Designing an antibody Fv against a DUF1569 protein

The target is a DUF1569 domain-containing protein from Acidobacteriaceae. Its binding site is a mostly helical surface with a few loop residues.

Target sequence: MRNLFEAAAVEEVKRRIARLRPDSERLWGEMSPAQALAHLSAQFEMIAGRTFPPRSMPGRLFGRLAKSILMSEKPIRRNMPTDKELIVNDDRDFDTERQKLQGMIDCFAENGPAGCTKHPHSFLGPLTPEEWARLMYKHVDHHLQQFGV

Starting heavy (HC) and light (LC) variable domains: VH: EVQLQESGPSLVKPSQTLSLTCSVTGDSRSIFLWSWIRKFPGNKLEYMGYIDYVGVTNYHPSLKSRISITRDTSKNQYYLQLNSVTTEDTATYYCASGWMGVWGAGTTVTVSS VL: DIVLTQSPATLSVTPGDSVSLSCRASQSISTSLHWYQQKSHESPRLLIKYATSLVSGIPSRFSGSGSGTDFTLSINSVETEDFGMYFCQQNSDFPLTFGGGTKLEIK

Predicted structure:
Amino acid sequence: MRNLFEAAAVEEVKRRIARLRPDSERLWGEMSPAQALAHLSAQFEMIAGRTFPPRSMPGRLFGRLAKSILMSEKPIRRNMPTDKELIVNDDRDFDTERQKLQGMIDCFAENGPAGCTKHPHSFLGPLTPEEWARLMYKHVDHHLQQFGV
Amino acid sequence: EVQLQESGPSLVKPSQTLSLTCSVTGDSRSIFLWSWIRKFPGNKLEYMGYIDYVGVTNYHPSLKSRISITRDTSKNQYYLQLNSVTTEDTATYYCASGWMGVWGAGTTVTVSS
Amino acid sequence: DIVLTQSPATLSVTPGDSVSLSCRASQSISTSLHWYQQKSHESPRLLIKYATSLVSGIPSRFSGSGSGTDFTLSINSVETEDFGMYFCQQNSDFPLTFGGGTKLEIK
Repeated sequence: MRNLFEAAAVEEVKRRIARLRPDSERLWGEMSPAQALAHLSAQFEMIAGRTFPPRSMPGRLFGRLAKSILMSEKPIRRNMPTDKELIVNDDRDFDTERQKLQGMIDCFAENGPAGCTKHPHSFLGPLTPEEWARLMYKHVDHHLQQFGV
Repeated sequence: EVQLQESGPSLVKPSQTLSLTCSVTGDSRSIFLWSWIRKFPGNKLEYMGYIDYVGVTNYHPSLKSRISITRDTSKNQYYLQLNSVTTEDTATYYCASGWMGVWGAGTTVTVSS
Repeated sequence: DIVLTQSPATLSVTPGDSVSLSCRASQSISTSLHWYQQKSHESPRLLIKYATSLVSGIPSRFSGSGSGTDFTLSINSVETEDFGMYFCQQNSDFPLTFGGGTKLEIK
């Protein structure tokens, strides 16, 4: 399973992000391309320890099961609920958000395991740096597939 | 492409504060973290700490009581302060960014009476 | 702090020789190990990311291997521009740390 502590995985997702367009056709969900980029950037900021979403009640009850499924080879299901703190509803500038996300991905890989938050994921609970790297690869891939890239 | 250049005094007396500036030129839009590293006589490298694009810092624990890394985003400059220096702080100081793949030229600082 | 021990401290070779430089970590760092070259009067240059990934623009005679605690930088057929210092660096745990370096010099 690929993760974002692998240089090849980083280059892969950056190339795919470079192919994304402001008008890319959405295959599922409600977010625009720019909103999806901003949503992913917010997740990288959380992992860098810049935000601390509280544990959700469903996460306390089902987070370990969901973590096991999420860390498997199975793709993230389409239209899965998003953490309320990570929802992006406003209009966003596409070029700005694309550049920001590519920089966030580089920053994540540059900081490595040492740069990962100690704060539990709001739904999944405590994650190791490797689990964060796998999760973020799957999330980036999920939203890129959402727009056919 | 991005270039980094360190500047500041080459000689600092013991007990004083060492202050260095990292000036960033070129296209830095994809760089979100800036580090300070020093190289002691004898070729030993020490990672001192970083500041990120929102101003969050993280410092080497052995320096935490003496170090400050700050920035002025309007000038695209990043600053290192190291308080209460001793001769053991004599080193070449580098700023770096982009996976530490882009380094400044380095500036040598001697701490001596 | 994670200690990185590089060996040998100095390696004397003739251009055309193939060499291997060792870096050992005091605890497992998986593949979070990076290699730098520093020539006299120059800044360090990143060669290898995450143990094995060659940086764009670095000659293919450089390669990296290893995981866990034992890592190797290999140079196949050393060229005259390759002489200098080589450092390993880890980002598995903070503070980030460097090895003590290996000097590659002409015999």

Numbering is sequential along each chain, and residues without an HC or LC label belong to the target. Initially, HC Tyr53 hydrogen-bonds to Glu45, HC Trp99 lies against Asp106, Ala109 and Glu110, and LC Tyr50, LC Asn91 and LC Ser92 bond to the target backbone between Ala109 and Ala114. All structures and changes in binding here come from computation, not measurement.

1. Problem: What follows from HC p.Leu33Gly in CDR-H1, HC p.Tyr50Glu in CDR-H2 and LC p.Lys49Arg in the framework? Solution: Computed binding goes down sharply, so the start remains the working design. No reliable pose emerges. Glycine removes the side chain that rested on Cys107, which may contribute, but the three effects cannot be separated.

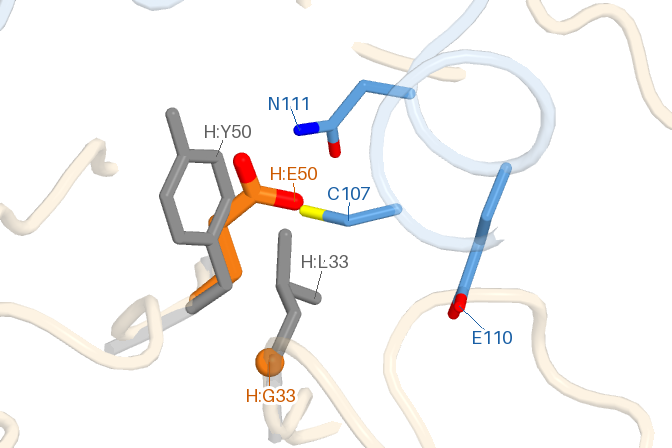
HC p.Tyr50Glu and HC p.Leu33Gly are overlaid on the earlier pose, with old side chains gray, new ones orange, and target Cys107, Glu110 and Asn111 blue. In every panel, a dashed line is a polar contact in that particular model; some don't hold up in repeat predictions, and the text doesn't count them.

2. Problem: How do HC p.Leu33His and, in CDR-L2, LC p.Ser53Phe fare? Solution: Predicted binding is improved, and both are kept. Histidine preserves the Cys107 contact and adds a hydrogen bond to Asn111, which leucine's side chain cannot make. Phenylalanine covers Ala7 and Glu11, where serine only grazed Ala7. Either gain could be responsible.

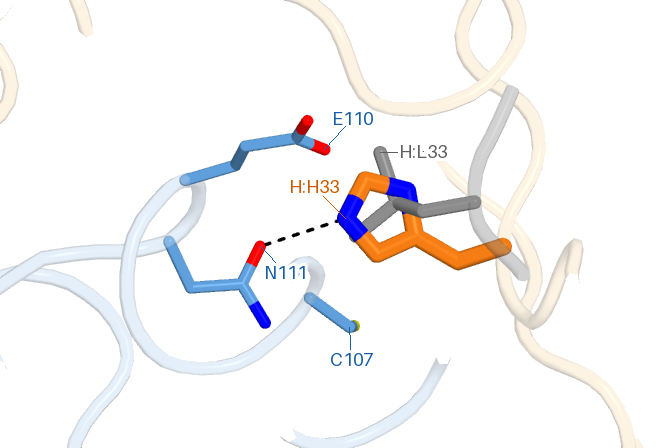
HC p.Leu33His appears with Cys107, Glu110 and Asn111.

3. Problem: What about HC p.Val54Phe in CDR-H2, HC p.Gly98Ile in CDR-H3 and LC p.Leu96Tyr in CDR-L3? Solution: The modelled interaction gets stronger, and all three enter the working design. Valine met only Arg50, whereas phenylalanine also reaches Glu45, Ala48 and Met104. HC Ile98 makes a backbone hydrogen bond to Glu110, and LC Tyr96 bonds to the Asn111 backbone while resting on Ala114. The larger rings plausibly fill unused space.

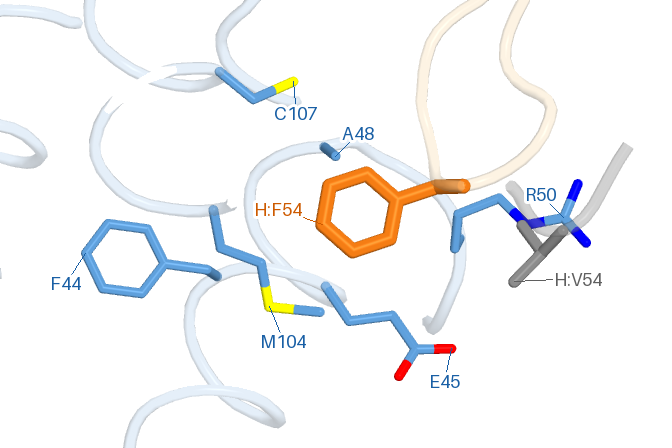
HC p.Val54Phe is shown with Glu45, Ala48, Arg50 and Met104.

4. Problem: Where do HC p.Ser30Arg, LC p.Phe53Ile and LC p.Ser92Thr lead? Solution: This candidate is much less likely to bind, by the model, and is dropped. HC position 30 stays marginal, and LC position 92 retains its backbone bond. Isoleucine touches Ala7 but loses the ring's contacts with Ala8 and Glu11, suggesting that its shorter reach matters.

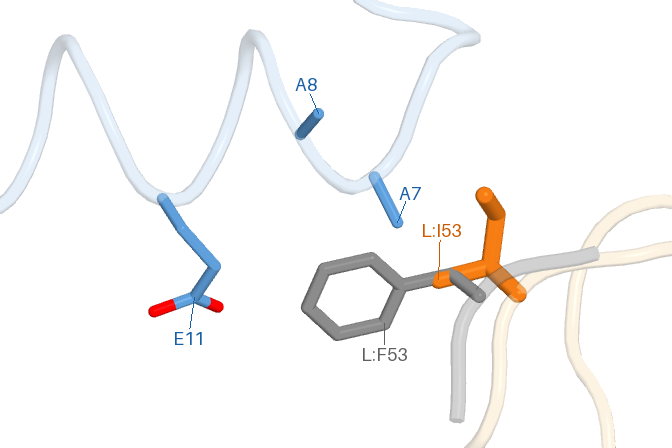
LC p.Phe53Ile is drawn with Ala7, Ala8 and Glu11.

5. Problem: What happens with LC p.Tyr50Ile and LC p.Phe53Tyr, both in CDR-L2? Solution: Predicted binding is greatly reduced, and neither is kept. LC Tyr50 lay against Phe5 and Ala109 and hydrogen-bonded to the Ala109 backbone; isoleucine retains only Phe5. That loss is a plausible cause, although LC Tyr53 also gives up Ala8, and LC Asn91 loses its bond to Ala114.

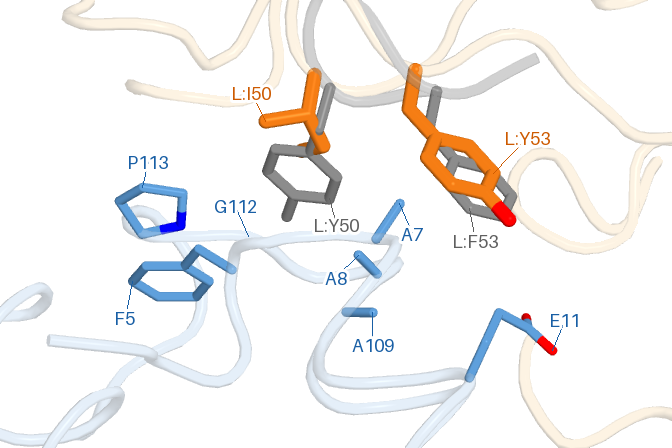
LC p.Tyr50Ile and LC p.Phe53Tyr appear with Phe5, Ala7, Glu11 and Ala109.

6. Problem: And if LC p.Tyr50Ile is paired with LC p.Ser92Val in CDR-L3? Solution: Computed binding again falls steeply, so the working design stands. Isoleucine now meets only Ala7, while valine trades the Ala114 backbone bond for contact with Pro113. Nonpolar contacts seem a poor replacement for these two hydrogen bonds.

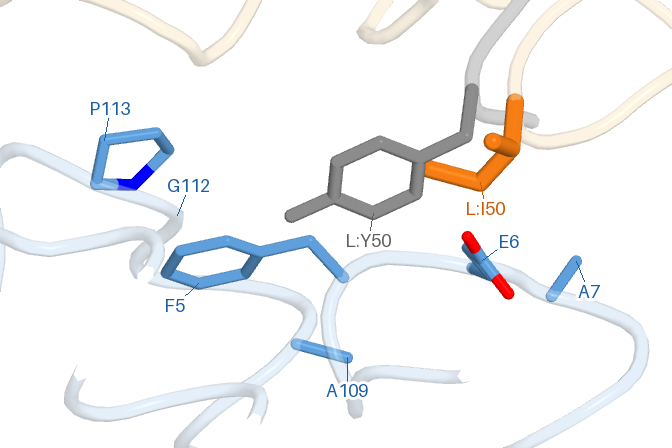
LC p.Tyr50Ile is shown with Phe5, Ala7 and Ala109.

7. Problem: What comes of HC p.Ile98Tyr, LC p.Tyr50Gln and LC p.Asp93Arg? Solution: The set is expected to reduce affinity greatly and is discarded. The model cannot place this Fv with confidence. Glutamine can hydrogen-bond but lacks the ring that met Phe5 and Ala109; added bulk in the two CDR3 loops, near Glu110 and Ala114, could also interfere.

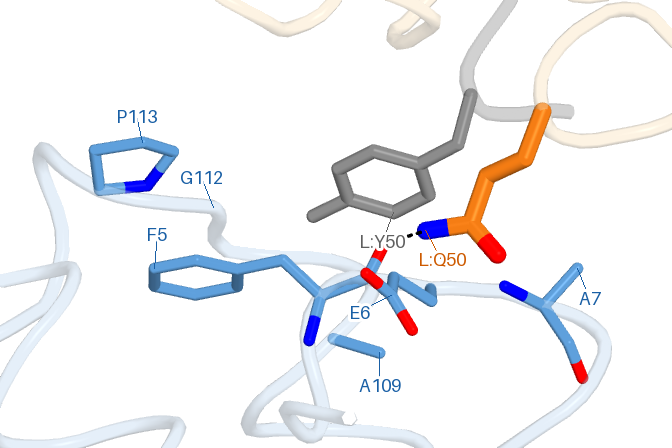
LC p.Tyr50Gln is drawn with Phe5, Ala109 and Pro113.

8. Problem: What is the effect of LC p.Phe53Lys with LC p.Phe94Tyr? Solution: Predicted binding is essentially unchanged, and neither is adopted. Lysine loses Ala8 but still spans Ala7 and Glu11, forming a salt bridge with the latter. In CDR-L3, LC Tyr94 settles against Ala114. These gains may offset the missing ring at LC position 53.

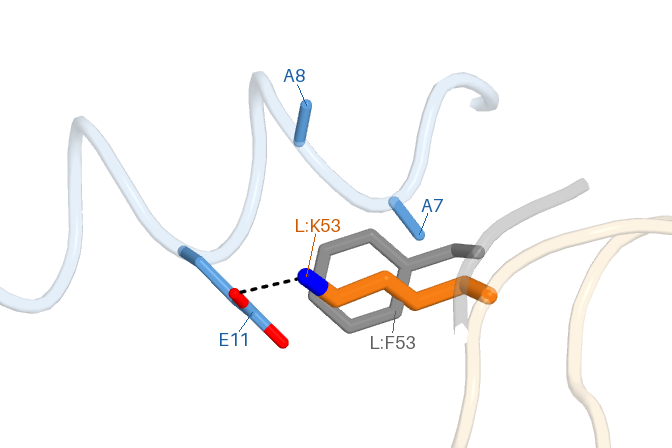
LC p.Phe53Lys appears with Ala7, Ala8 and Glu11.

9. Problem: How does the design respond to HC p.Asp52Val in CDR-H2 and LC p.Phe94Thr? Solution: Computed binding goes up, and both carry forward. Valine gives up aspartate's contact with Cys107, and threonine, like phenylalanine, only brushes Ala114. HC Tyr53 regains a hydrogen bond to Glu45, but some contacts with Arg50 and Gln99 disappear. The contacts do not readily explain the gain.

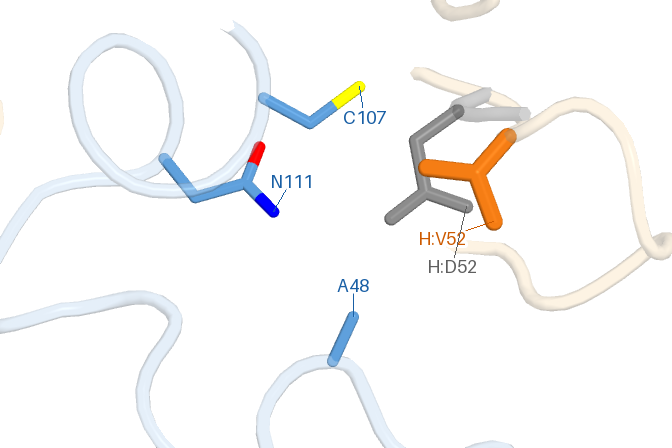
HC p.Asp52Val is shown with Ala48, Cys107 and Asn111.

10. Problem: What do HC p.His33Tyr and, in CDR-H2, HC p.Val56Trp do? Solution: The modelled interaction gets far weaker, and both are set aside. The pose shifts: tyrosine bonds to the backbone of Lys100 and Met104, and histidine's link to Asn111 is gone. Tryptophan spreads over a patch including Phe44, Cys107 and Phe108, where valine made little contact. Together the larger rings may not fit the earlier arrangement.

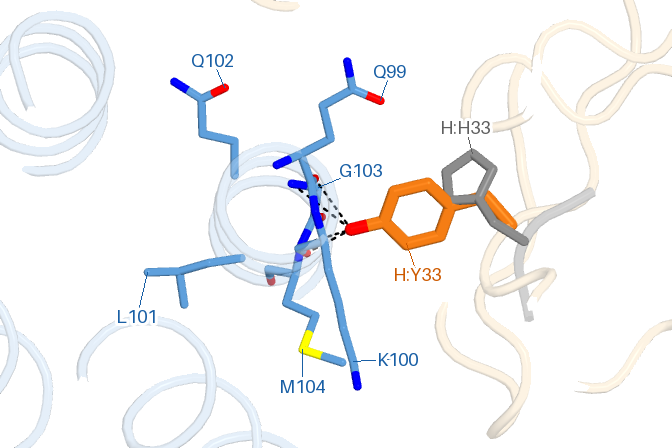
HC p.His33Tyr appears with Lys100, Gly103 and Met104, the old binder overlaid on the new pose.

11. Problem: What should we expect from HC p.Tyr50Thr with the reversion LC p.Tyr96Leu? Solution: Computed binding holds about level, and the working design stays. Both tyrosines' contacts with Asn111 vanish, as does its hydrogen bond from HC His33. The contacts leave this tolerance unexplained, but neither ring appears essential.

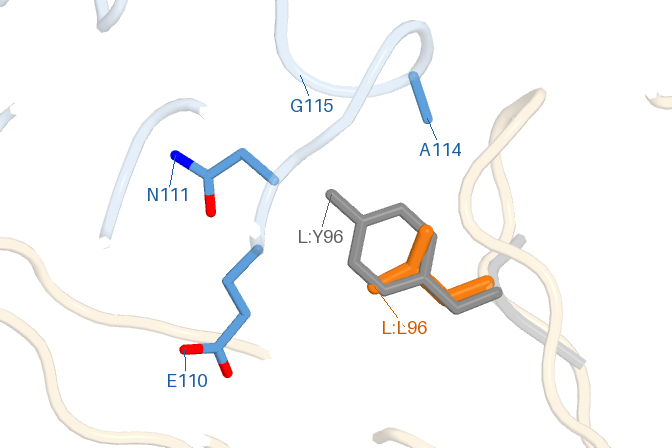
LC p.Tyr96Leu is drawn with Glu110, Asn111 and Ala114.

12. Problem: How do HC p.Tyr53Glu in CDR-H2 and LC p.Phe53Tyr turn out? Solution: Predicted binding is much reduced, and the pair is dropped. HC Tyr53 bonded to Glu45 and leaned on Lys100 and Met104; glutamate holds none of these, perhaps because Glu45 repels it. The pose shifts, carrying LC Tyr53 over to Arg21 and Asp23.

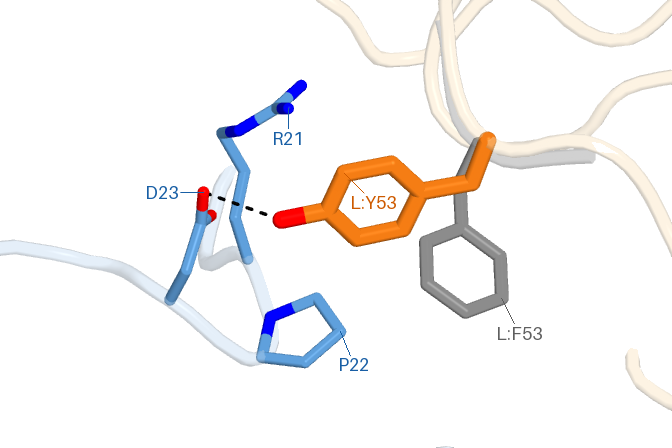
LC p.Phe53Tyr appears with Arg21, Pro22 and Asp23, the old binder overlaid on the new pose.

13. Problem: What results from HC p.Ser35Tyr in CDR-H1, HC p.Tyr53Ala and LC p.Tyr50Phe? Solution: By the model, this candidate is far less likely to bind, and it is not kept. Its pose is uncertain. The hydroxyls suited to bonding with Glu45 and the Ala109 backbone are both removed, while a large ring arrives near Glu110. Any of these could contribute.

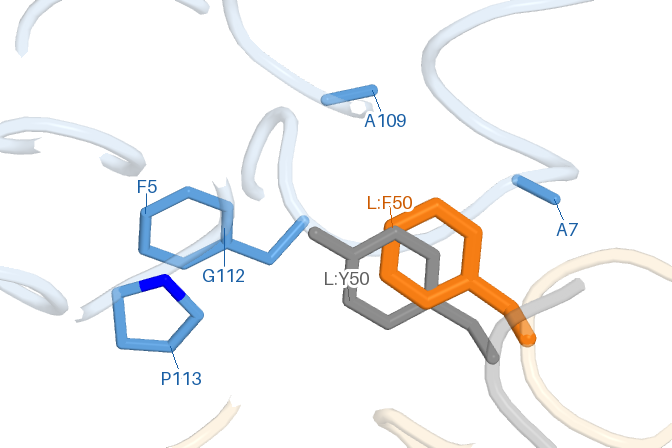
LC p.Tyr50Phe is shown with Phe5, Ala7 and Ala109.

14. Problem: What if CDR-L3 receives LC p.Asn91Thr and LC p.Ser92Gly? Solution: A large loss of affinity is expected, so neither stays. No dependable pose is found. Both original residues bonded to the Ala114 backbone, and asparagine also to that of Ala109 and Glu110. Threonine may be too short to do the same, and glycine may loosen the loop.

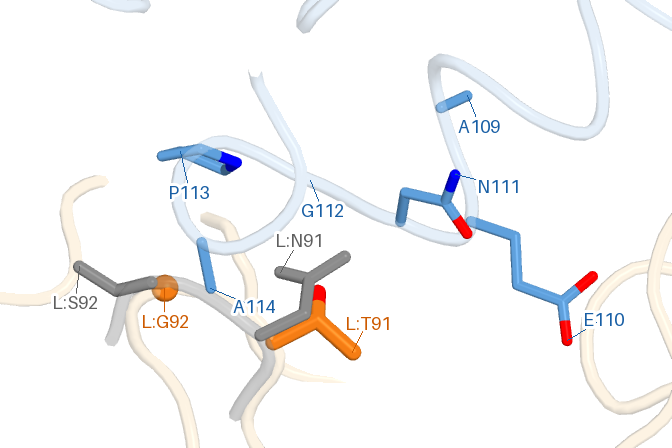
LC p.Asn91Thr and LC p.Ser92Gly are overlaid on the earlier pose, with Ala109 through Ala114.

15. Problem: Where do HC p.Val56Tyr and LC p.Tyr50Arg take the design? Solution: The modelled interaction becomes much weaker, and the working design is retained. The Fv cannot be reliably positioned. Flexible, charged arginine may suit Phe5 and Ala109 poorly, or the new tyrosine may crowd the surface near Ala48.

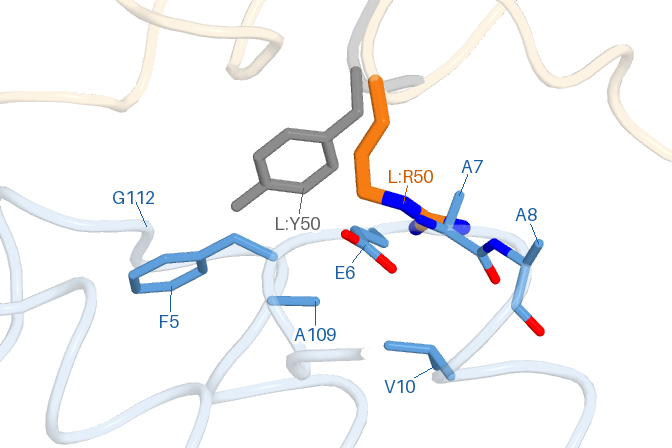
LC p.Tyr50Arg is overlaid on the earlier pose, with Phe5, Ala7 and Ala109.

The best design is candidate 9, with predicted binding far better than at the start and a confidently modelled interface. It carries HC p.Leu33His, HC p.Asp52Val, HC p.Val54Phe, HC p.Gly98Ile, LC p.Ser53Phe, LC p.Phe94Thr and LC p.Leu96Tyr.

Final sequences: VH: EVQLQESGPSLVKPSQTLSLTCSVTGDSRSIFHWSWIRKFPGNKLEYMGYIVYFGVTNYHPSLKSRISITRDTSKNQYYLQLNSVTTEDTATYYCASIWMGVWGAGTTVTVSS VL: DIVLTQSPATLSVTPGDSVSLSCRASQSISTSLHWYQQKSHESPRLLIKYATFLVSGIPSRFSGSGSGTDFTLSINSVETEDFGMYFCQQNSDTPYTFGGGTKLEIK

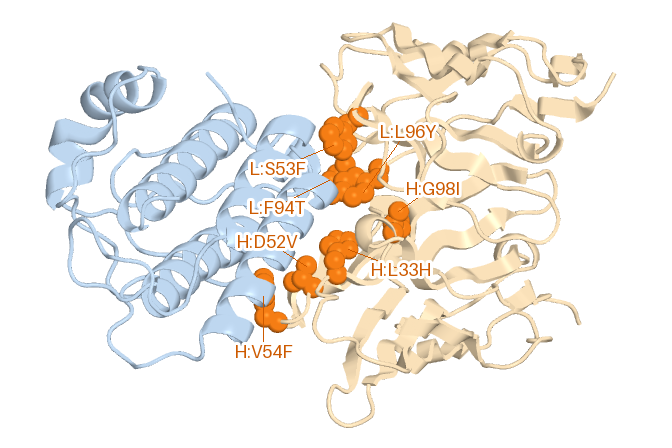
The whole final complex shows the target in pale blue, the binder in pale orange and the side chains that differ from the start as orange spheres.

What, then, does this target want? Substitutions always came in groups, so each preference is an inference. The predictions favor hydrogen bonds to the target backbone between Ala109 and Ala114, supplied by LC Tyr50, LC Asn91 and LC Ser92. They favor aromatic rings at HC positions 53 and 54 around Glu45 and Met104, and a modest polar ring, HC His33, against Cys107. LC position 53 seems to need reach across Ala7 and Glu11, from phenylalanine or perhaps lysine. HC Phe32 and HC Trp99 add packing but were never varied.

The predictions argue against replacing LC Tyr50 or HC Tyr53, altering LC Asn91 together with its neighbor LC Ser92, or enlarging HC positions 33 and 56 at once.